# Tuning an antibody Fv against a DUF3572 protein

The surface this antibody covers is mostly helical, a patch of leucines and alanines interspersed with charged and polar side chains and bordered by loop residues. It belongs to the target, a DUF3572 domain-containing protein from Alphaproteobacteria.

Target sequence: MREQGRARDNGPCMVRPDPAPDPETLALMALAYIAGDSDLLERFLALSGLDLEGLKARAQDPNLLGAILDFLLAHEPDLMAFASHSQVLPESIAAARRKLPGAAIID

Starting Fv: VH: QVQLQQSGAELVKPGASVKLSCKASGYTFTIFYMYWVKQRPGQGLEWIGEIDPKNGETNFNEKFKSKATLTVDKSSSTAYMQLSSLTSEDSAVYYCTRHLFLAYWGQGTLVTVSA VL: DIQMTQSPASLSVSVGETVTITCRASENIIIFLAWYQQKQGKSPQLLVYAGNQLADGVPSRFSGSGSGTQYSLKINSLQSEDFGSYYCQHDLKSPVTFGGGTKLEIK

Co-folded model of the target and the binder:
């Protein structure tokens, strides 16, 4: 589904976002977002028990990528800020989480 | 706000040593590595090395391994770099900068090595 | 060691032009690629982190692209304040390395 031109739309039909990135790419974008904000990064490292070298060493580990999305999904203000920054729908982030290992069944 | 405040300019003679400081504020000092970067006049950026403030562990660019010594003082949130056996090749601006994705840089310390 | 090959080394261009600076890593650096601008006599300033994430306060005429080993910084509609030096940098593992730099000068 193609976005109409970036010049402004003239009706109630909103400009469609670009197709959501694949789950691994979206999770890496989330990692980049967290790493660019000192407070988010500190919280993530504290909750995950990782240090910075451990984070970098596991950046392609799908289990870590899932945990990164879980971190954002658990805190709606952070989720909405990331979604806005990255121009993706919050529901696309939740969908991407479900495609990565370790997704919670009862959530 | 994150701030990195570096020590002032140094004018030193060949063969001497100098110790540069970088005082950090606005974040938890022990979580983020500190990087040191060299820039000679009109030249590019060279990574000297890094220190983990939590445990003092260091890694260096091989070019600087025998030139630079990195330390921290956790109680003052200050990182230090000592440069030894100075030559004219060591005349440069030296930056401290905080890992990850170097958004925060000190203002730089000019070291001039002159007979 | 991961080597960063940056090109071109210099550009002489006019205000209003569009420029592209490229950086090639000798191995996959995932997303651990940043771009810096440095004006004469100043500290480097982060422009783009994680390959394509615009740092806070950076004008939208700047954009980063690429993944893996090939990365580009694009500046649309150059402004007079954009002249200076530009560096790419990987931060995947030690030793950290910078590209050789690109000096952007007014024609």
């Amino acid at each position: 589904m193609r976005e109409q031109g970036r010049a402004r739309d003239n009706g109630p039909c909103m400009v469609r976002p670009d197709p959501a990135p694949d789950p691994e790419t979206l999770a890496l974008m989330a990692l980049a977002y967290i790493a660019g904000d000192s407070d988010l990064l500190e919280r993530f490292l504290a909750l995950s028990g990782l240090d910075l070298e451990g984070l970098k060493a596991r950046a392609q580990d799908p289990n870590l990528l899932g945990a990164i999305l879980d971190f954002l999904l658990a805190h709606e203000p952070d989720l909405m800020a990331f979604a806005s920054h990255s121009q993706v729908l919050p529901e696309s982030i939740a969908a991407a989480r479900r495609k990565l290992p370790g997704a919670a069944i009862i959530d | 706000q994150v701030q990195l405040q570096q020590s002032g300019a140094e004018l030193v003679k060949p063969g001497a040593s100098v110790k540069l400081s970088c005082k950090a504020s606005g974040y938890t000092f022990t979580i983020f590595y500190m990087y040191w970067v060299k820039q000679r006049p009109g030249q590019g950026l060279e990574w000297i090395g890094e220190i983990d403030p939590k445990n003092g562990e260091t890694n260096f660019n091989e070019k600087f391994k025998s030139k630079a010594t990195l330390t921290v003082d956790k109680s003052s949130s200050t990182a230090y770099m000592q440069l030894s056996s100075l030559t004219s090749e060591d005349s440069a601006v030296y930056y401290c900068t905080r890992h990850l994705f170097l958004a925060y840089w000190g203002q730089g310390t000019l070291v001039t090595v002159s007979a | 060691d991961i080597q960063m090959t940056q090109s071109p080394a210099s550009l002489s261009v006019s205000v209003g032009e569009t420029v592209t600076i490229t950086c090639r890593a000798s191995e996959n650096i995932i997303i651990f690629l940043a771009w810096y601008q440095q004006k004469q006599g100043k500290s480097p300033q982060l422009l783009v982190y994680a390959g394509n994430q615009l740092a806070d306060g950076v004008p939208s005429r700047f954009s980063g692209s690429g993944s893996g080993t090939q990365y580009s910084l694009k500046i649309n509609s150059l402004q007079s304040e954009d002249f200076g030096s530009y560096y790419c940098q990987h931060d995947l593992k030690s030793p950290v390395t910078f590209g050789g730099g690109t000096k952007l000068e007014i024609k």

All structures and binding effects here are predicted from computer models of the interface, and none is measured. Numbering runs sequentially along each chain, without an antibody numbering scheme. Antibody residues are labelled VH or VL.

At the start, VH CDR-H1 lies over target Glu42, while CDR-H3 reaches target Ala35, Ser38, Leu52 and Lys56. VL covers target Leu28 and Ala32, and also meets Lys56. Each variant is built on, and compared with, the working design, meaning the best design so far.

## VH Y33V + VL D91E

Together, VH Y33V + VL D91E are predicted to make the antibody bind worse. In the working design, VH Tyr33 in CDR-H1 rests against target Glu53, and VL Asp91 in CDR-L3 holds target Lys56 through a salt bridge and a backbone hydrogen bond.

Valine removes the aromatic ring, while glutamate keeps the charge but places it one carbon farther out. The variant has no reliable modelled pose, so neither mutation can be singled out, and both are dropped.

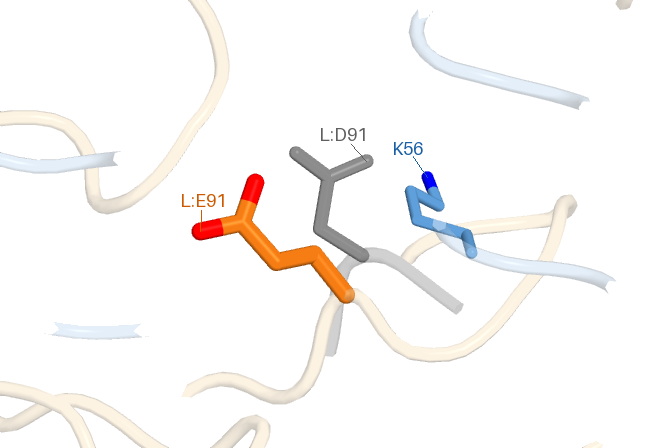
VL D91E beside target Lys56, with the old side chain in gray, the new one in orange and the target in blue. These views use one predicted model apiece and draw its polar contacts as dashes; only those that persist from model to model count as bonds in the text.

## VL I31L

If VL I31L is introduced, predicted binding is severely impaired. VL Ile31 in CDR-L1 sits against target Leu28, Leu31 and Ala32, a nonpolar stretch of helix.

Leucine is the same size but branches farther from the backbone, and the model cannot place this variant with confidence. Shape may therefore matter here as well as hydrophobicity. Isoleucine stays.

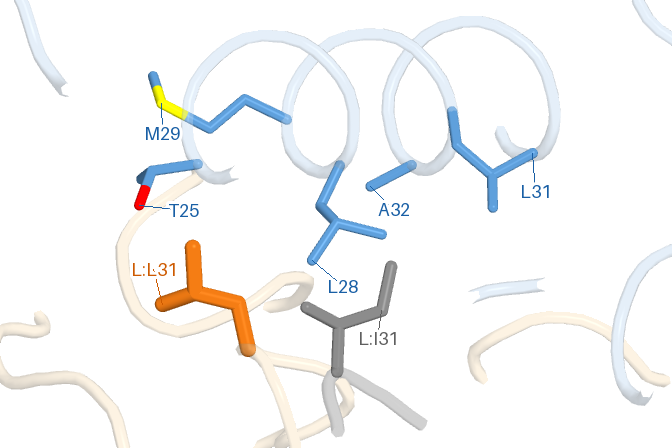
VL I31L near target Leu28, Leu31 and Ala32.

## VH I31Y

The VH I31Y variant is computed to be detrimental. VH Ile31 in CDR-H1 leans on target Glu42, whose side chain offers a short hydrocarbon stem.

Tyrosine brings a ring tipped with a polar hydroxyl. Without a dependable pose, it is unclear which feature is responsible. The mutation is set aside.

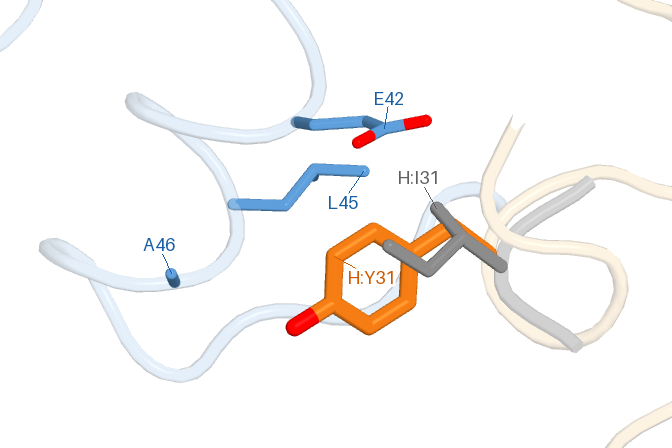
VH I31Y near target Glu42, Leu45 and Ala46.

## VH H99M + A103M

With VH H99M + A103M, the predicted hold on the target tightens greatly. Both positions are in CDR-H3. VH His99 lies against target Leu52 and Lys56 and hydrogen-bonds to the lysine, and Met99 keeps the packing without that bond. VH Ala103 has no consistent contact, whereas Met103 reaches target Gly36.

Glycine leaves an exposed spot on a helix that a long, flexible side chain can cover. That may explain the gain, although the two mutations cannot be separated. Both enter the working design.

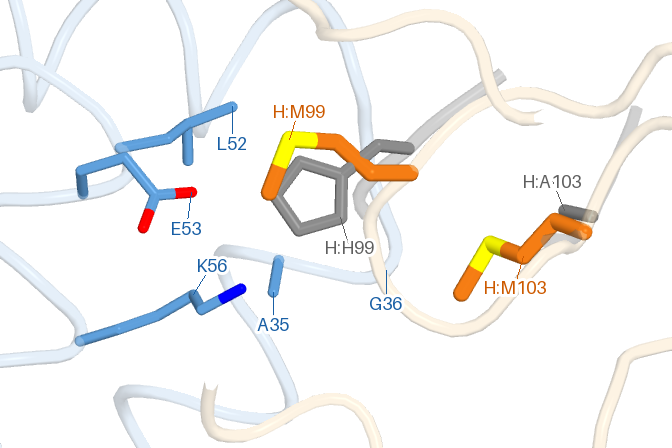
VH H99M + A103M with target Gly36, Leu52 and Lys56.

## VH L100P + VL I31V

Carrying VH L100P + VL I31V, the modelled complex appears far less stable than the working design. VH Leu100 in CDR-H3 only grazes target Ala35 and Lys56, while VL Ile31 now contacts target Leu28 and Ala32.

Proline restricts the loop backbone, and valine shortens a packing side chain. Either could be costly, but no trustworthy pose emerges to tell them apart. Neither is kept.

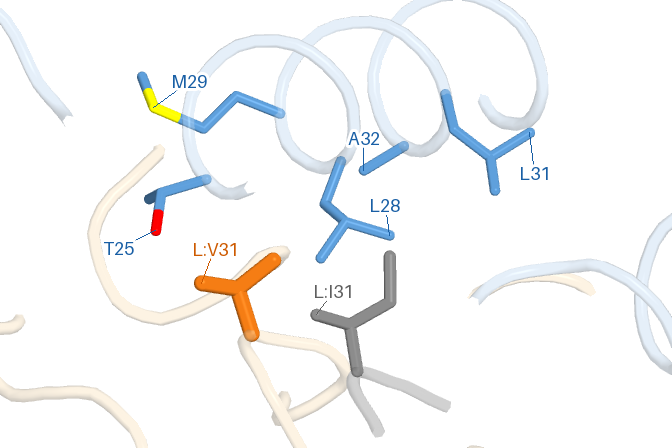
VL I31V near target Leu28 and Ala32.

## VH Y33W + Y35W

Predicted binding after VH Y33W + Y35W is sharply reduced. In CDR-H1, VH Tyr33 rests on target Glu53 and VH Tyr35 brushes target Lys56.

Two bulkier rings so close together may crowd this part of the site, though the model finds no convincing placement to confirm it. Both tyrosines remain for the next variant.

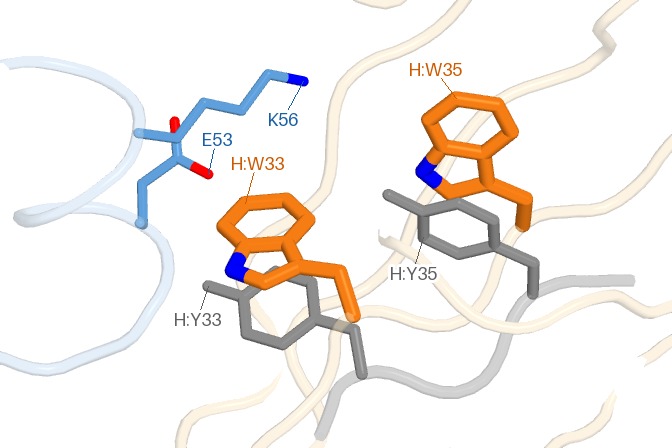
VH Y33W + Y35W near target Glu53 and Lys56.

## VH Y33D

VH Y33D is predicted to make the antibody bind better. The tyrosine's packing against target Glu53 disappears, and VH Asp33 puts a negative charge near that same glutamate.

Like charges normally repel, so the contacts do not explain the gain. The result does suggest that the ring is dispensable, and that the earlier loss with VH Y33V + VL D91E need not have come from removing it. Asp33 joins the working design.

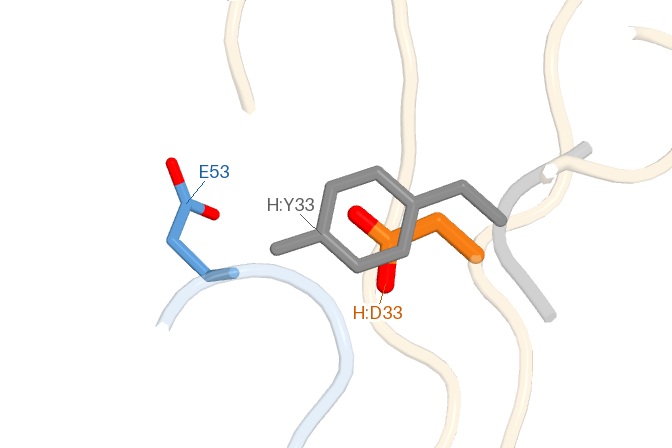
VH Y33D beside target Glu53.

## VH T28M + VL F32V

If VH T28M + VL F32V are introduced, a large loss of binding is expected. VH Thr28 in CDR-H1 hydrogen-bonds to target Glu42 through both its side chain and the backbone. VL Phe32 in CDR-L1 lies against target Lys56 and Ala59.

Methionine has no hydroxyl to offer, and valine covers much less surface than phenylalanine. The pose is too uncertain to show which matters, and the pair is discarded.

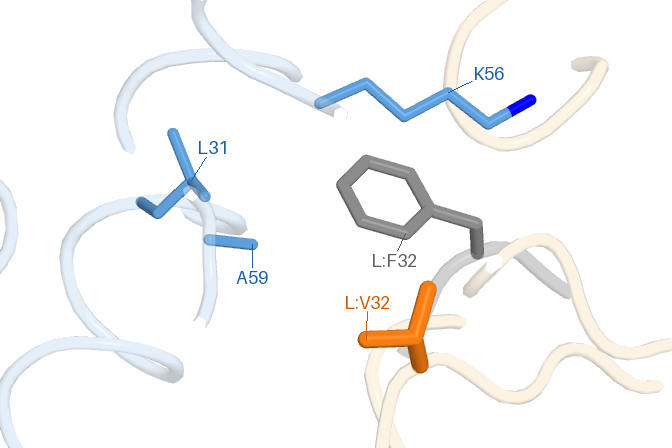
VL F32V near target Lys56 and Ala59.

## VH I31F

The VH I31F variant comes out as beneficial in the prediction. Where isoleucine touches only target Glu42, VH Phe31 extends along the helix to Leu45 and Ala46. Elsewhere, VH Leu100 gains packing on target Leu52, and VH Asp52 approaches the like-charged target Asp51.

The wider nonpolar contact is a plausible source of the gain. Tyrosine fares worse than isoleucine here, which suggests that its hydroxyl is the liability on this nonpolar patch. Phe31 is carried forward.

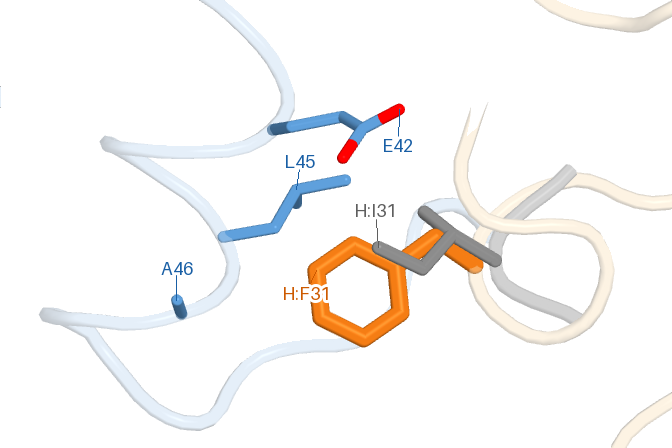
VH I31F with target Glu42, Leu45 and Ala46.

## VH F32W + VL D91N

With VH F32W + VL D91N, the computed hold on the target loosens greatly. VH Phe32 in CDR-H1 nestles against target Leu41, Glu42 and Leu52. Trp32 contacts Ser38 and Leu41 and hydrogen-bonds to Glu42, but gives up Leu52. Neighbouring VH Phe31 also loses target Ala46.

VL Asn91 keeps the backbone hydrogen bond to target Lys56, but an ordinary hydrogen bond replaces the salt bridge. Lost nonpolar packing and lost charge pairing may both contribute. Neither mutation is retained.

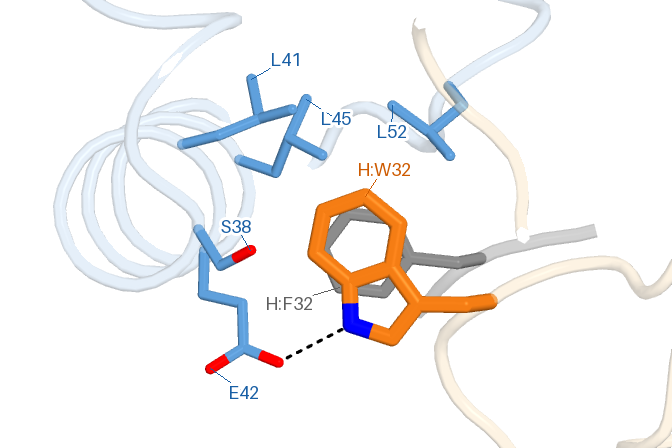
VH F32W among target Ser38, Leu41, Glu42 and Leu52.

## VH T28S + VL N28Y

Carrying VH T28S + VL N28Y, the complex is predicted to be much less stable. VH Ser28 preserves threonine's hydrogen bonds to target Glu42. VL Asn28 in CDR-L1 skims target Gln60, while Tyr28 finds no lasting contact. VH Leu100 also loses packing on target Lys56.

These modest changes do not readily account for so large a drop. Preserving hydrogen bonds is evidently no guarantee, and the working design is unchanged.

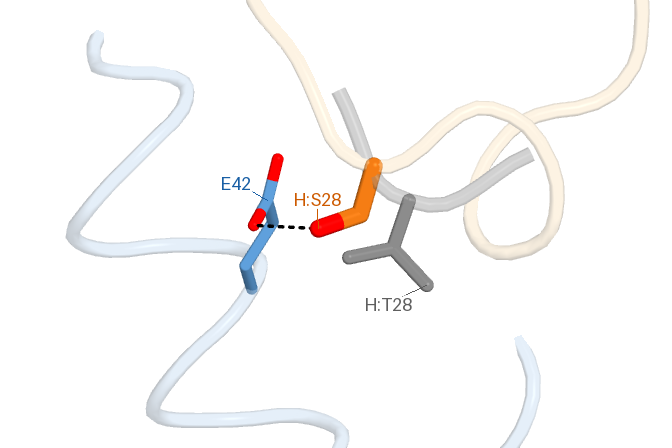
VH T28S beside target Glu42.

## VL L92Q

Binding after VL L92Q is predicted to fall steeply. This CDR-L3 position makes only glancing contact with target Lys56, whether it holds leucine or glutamine.

The visible change is in the other chain, where VH Leu100 comes away from target Leu52 and Lys56. VL Leu92 may help support the neighbouring loops in a way that polar glutamine cannot. Leucine is retained.

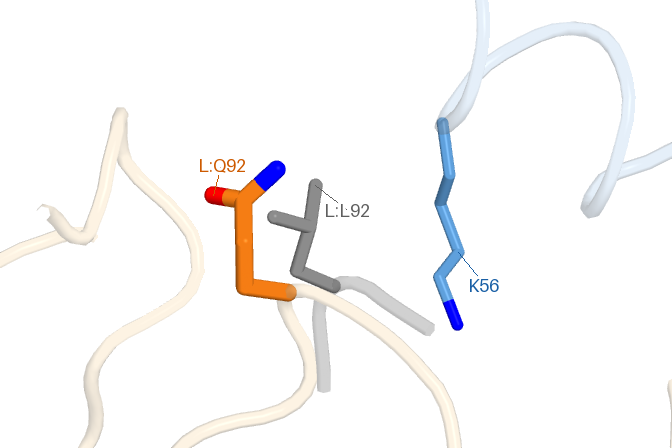
VL L92Q near target Lys56.

## VL N28T + Y49I

VL N28T + Y49I are predicted to make the antibody bind far worse. VL Thr28 loses asparagine's faint contact with target Gln60. The framework residue VL Tyr49 covers target Gly36, whereas Ile49 scarcely reaches Ala32 and Gly36.

VL Ala50 loses target Ala32, and VH Leu100 loses target Leu52 and Lys56, although VH Tyr104 gains target Ser38. A flat ring may suit this shallow helix face better than a branched chain, but its effect is not isolated. Both mutations are dropped.

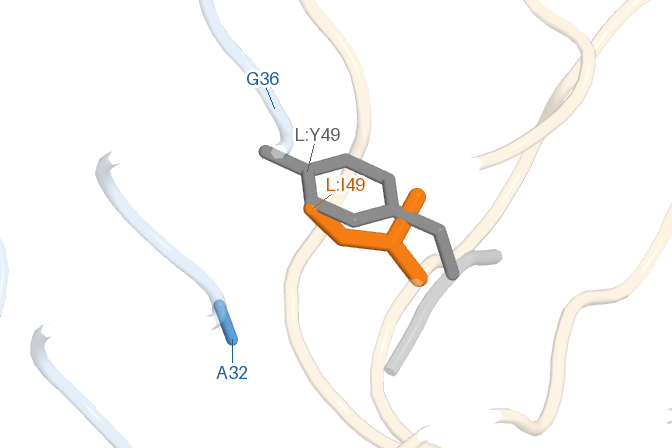
VL Y49I near target Ala32 and Gly36.

## VH T28V + F31W

If VH T28V + F31W are introduced, the model expects binding to suffer badly. VH Val28 resembles threonine in shape but lacks the hydroxyl, and the hydrogen bonds to target Glu42 give way to a slight touch. VH Trp31 keeps Glu42 but loses target Leu45 and Ala46.

The larger ring thus covers less of the helix. Either loss could drive the result, and Thr28 and Phe31 both stay.

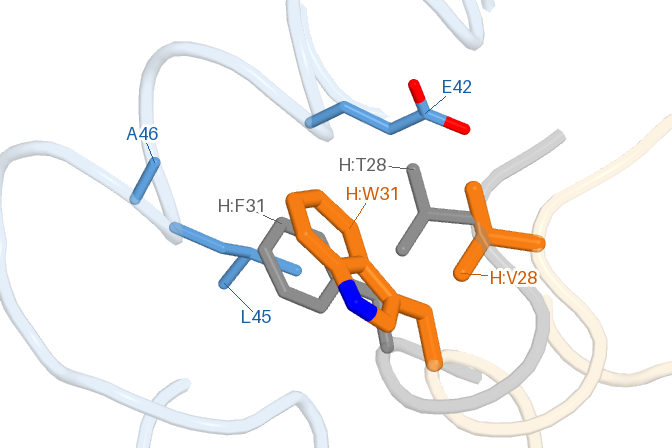
VH T28V + F31W with target Glu42, Leu45 and Ala46.

## VL F32Y

The VL F32Y variant is computed to be strongly detrimental. VL Tyr32 contacts target Lys56 and Ala59 just as phenylalanine does, but VH Leu100 slips off target Leu52.

The added hydroxyl gains no hydrogen bond to the target, and may be awkward to accommodate in a closely packed spot. The contacts only partly explain a loss this large. Phenylalanine stays.

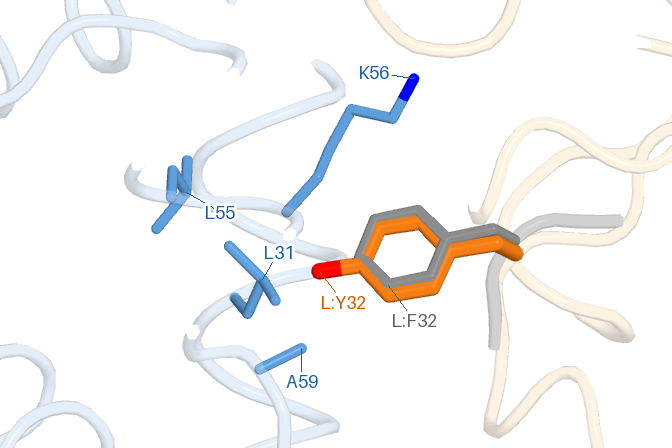
VL F32Y with target Leu31, Leu55, Lys56 and Ala59.

## VH Y35F + VL N28I

With VH Y35F + VL N28I, the predicted grip on the target weakens greatly. VH Tyr35 lightly touches target Glu53 and Lys56, and VL Asn28 lightly touches target Gln60. Neither replacement maintains a contact, and VH Leu100 again loses target Leu52.

Both mutations remove polar groups beside polar target residues, so these light contacts may matter more than they appear to. The pair is not adopted.

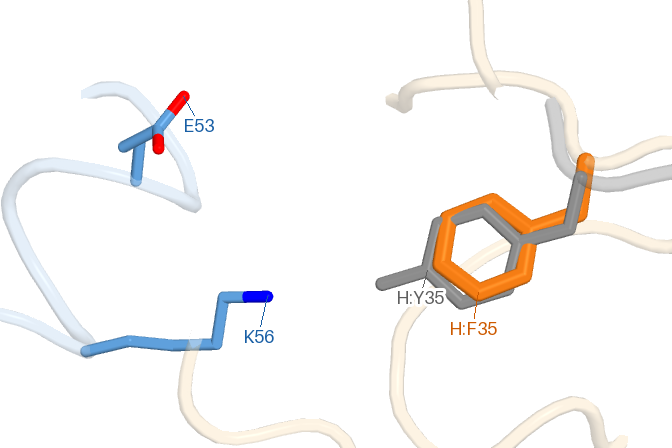
VH Y35F near target Glu53 and Lys56.

## VL I30K + Y49L

Carrying VL I30K + Y49L, the modelled complex looks far less stable than the working design. VL Ile30 in CDR-L1 spans target Leu28 and Gln60, while Lys30 keeps only Gln60. VL Leu49 trades tyrosine's cover of target Gly36 for weak touches on Ala32, Ala35 and Gly36.

VL Gln53 in CDR-L2 now packs against target His85 instead of hydrogen-bonding to it, and VH Tyr104 picks up target Ser38. Poorer coverage of the nonpolar helix is a likely cause, with either mutation possibly responsible. Neither is kept.

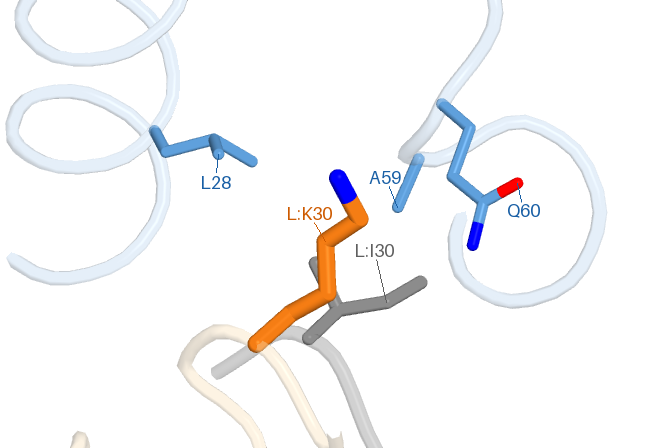
VL I30K near target Leu28, Ala59 and Gln60.

## VH M99D + L102S

Predicted binding after VH M99D + L102S is improved. VH Met99 packs against target Leu52 and Lys56, while Asp99 keeps Leu52 and forms a salt bridge with the lysine. VH position 102, also in CDR-H3, makes no stable target contact as either leucine or serine.

VH Asp33 and VH Glu50 no longer sit close to target Glu53, though VH Leu100 loses packing on Lys56. The new charge pair and reduced repulsion offer a reasonable explanation, but a contribution from Ser102 cannot be excluded. Both mutations are kept.

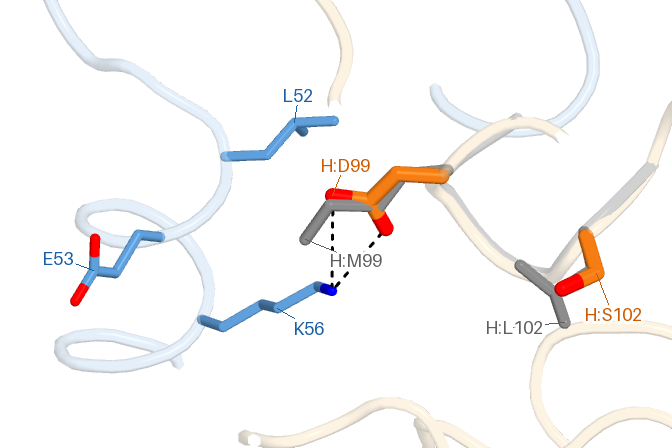
VH M99D + L102S with target Leu52, Glu53 and Lys56.

## The resulting design

The best design overall carries VH I31F + Y33D + M99D + L102S + A103M, with Asp99 standing in place of the original histidine. VL is unchanged. The design is predicted to bind far better than the starting Fv, and its interface is modelled with confidence.

Final Fv: VH: QVQLQQSGAELVKPGASVKLSCKASGYTFTFFDMYWVKQRPGQGLEWIGEIDPKNGETNFNEKFKSKATLTVDKSSSTAYMQLSSLTSEDSAVYYCTRDLFSMYWGQGTLVTVSA VL: DIQMTQSPASLSVSVGETVTITCRASENIIIFLAWYQQKQGKSPQLLVYAGNQLADGVPSRFSGSGSGTQYSLKINSLQSEDFGSYYCQHDLKSPVTFGGGTKLEIK

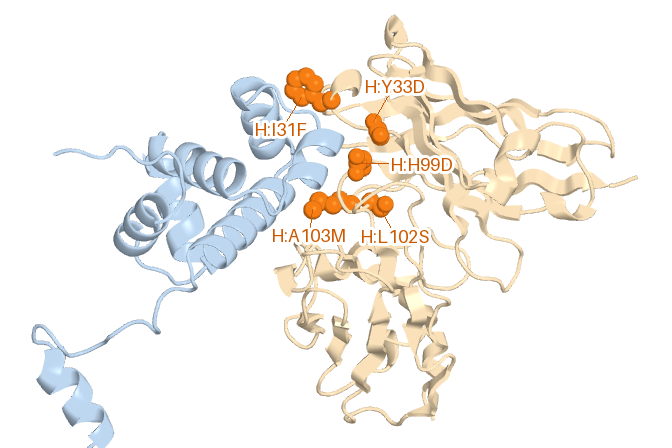
The whole final complex, with the target in pale blue, the antibody in pale orange and side chains that differ from the start as orange spheres.

## What this target wants from a binder

The predictions favor negative charge and hydrogen bonding around target Lys56. VH Asp99 and VL Asp91 form salt bridges to it, VH Tyr35 adds a hydrogen bond in the final model, and VL Phe32 packs alongside. Other polar anchors are VH Thr28 on target Glu42, VH Arg98 on target Ser38 and VL Gln53 on target His85.

On the nonpolar surface, they favor closely fitted hydrophobic side chains. Phenylalanine suits VH 31, near target Glu42 and Ala46, while VH Phe32 and Leu100 cover target Leu41 and Leu52. VL Ile30 and Ile31 meet target Leu28. VH Phe101, VH Met103 and VL Tyr49 cover the small target residues Ala35 and Gly36. Aspartate is preferred over tyrosine at VH 33, for reasons the contacts leave open.

The clearest things to avoid, each predicted to be harmful on its own, are tyrosine at VH 31 or VL 32, leucine at VL 31 and glutamine at VL 92. Tryptophans in CDR-H1, aliphatic replacements for VL Tyr49, and changes to VH Thr28, VL Asn28 or VL Asp91 are also disfavored, although that evidence comes only from paired mutations.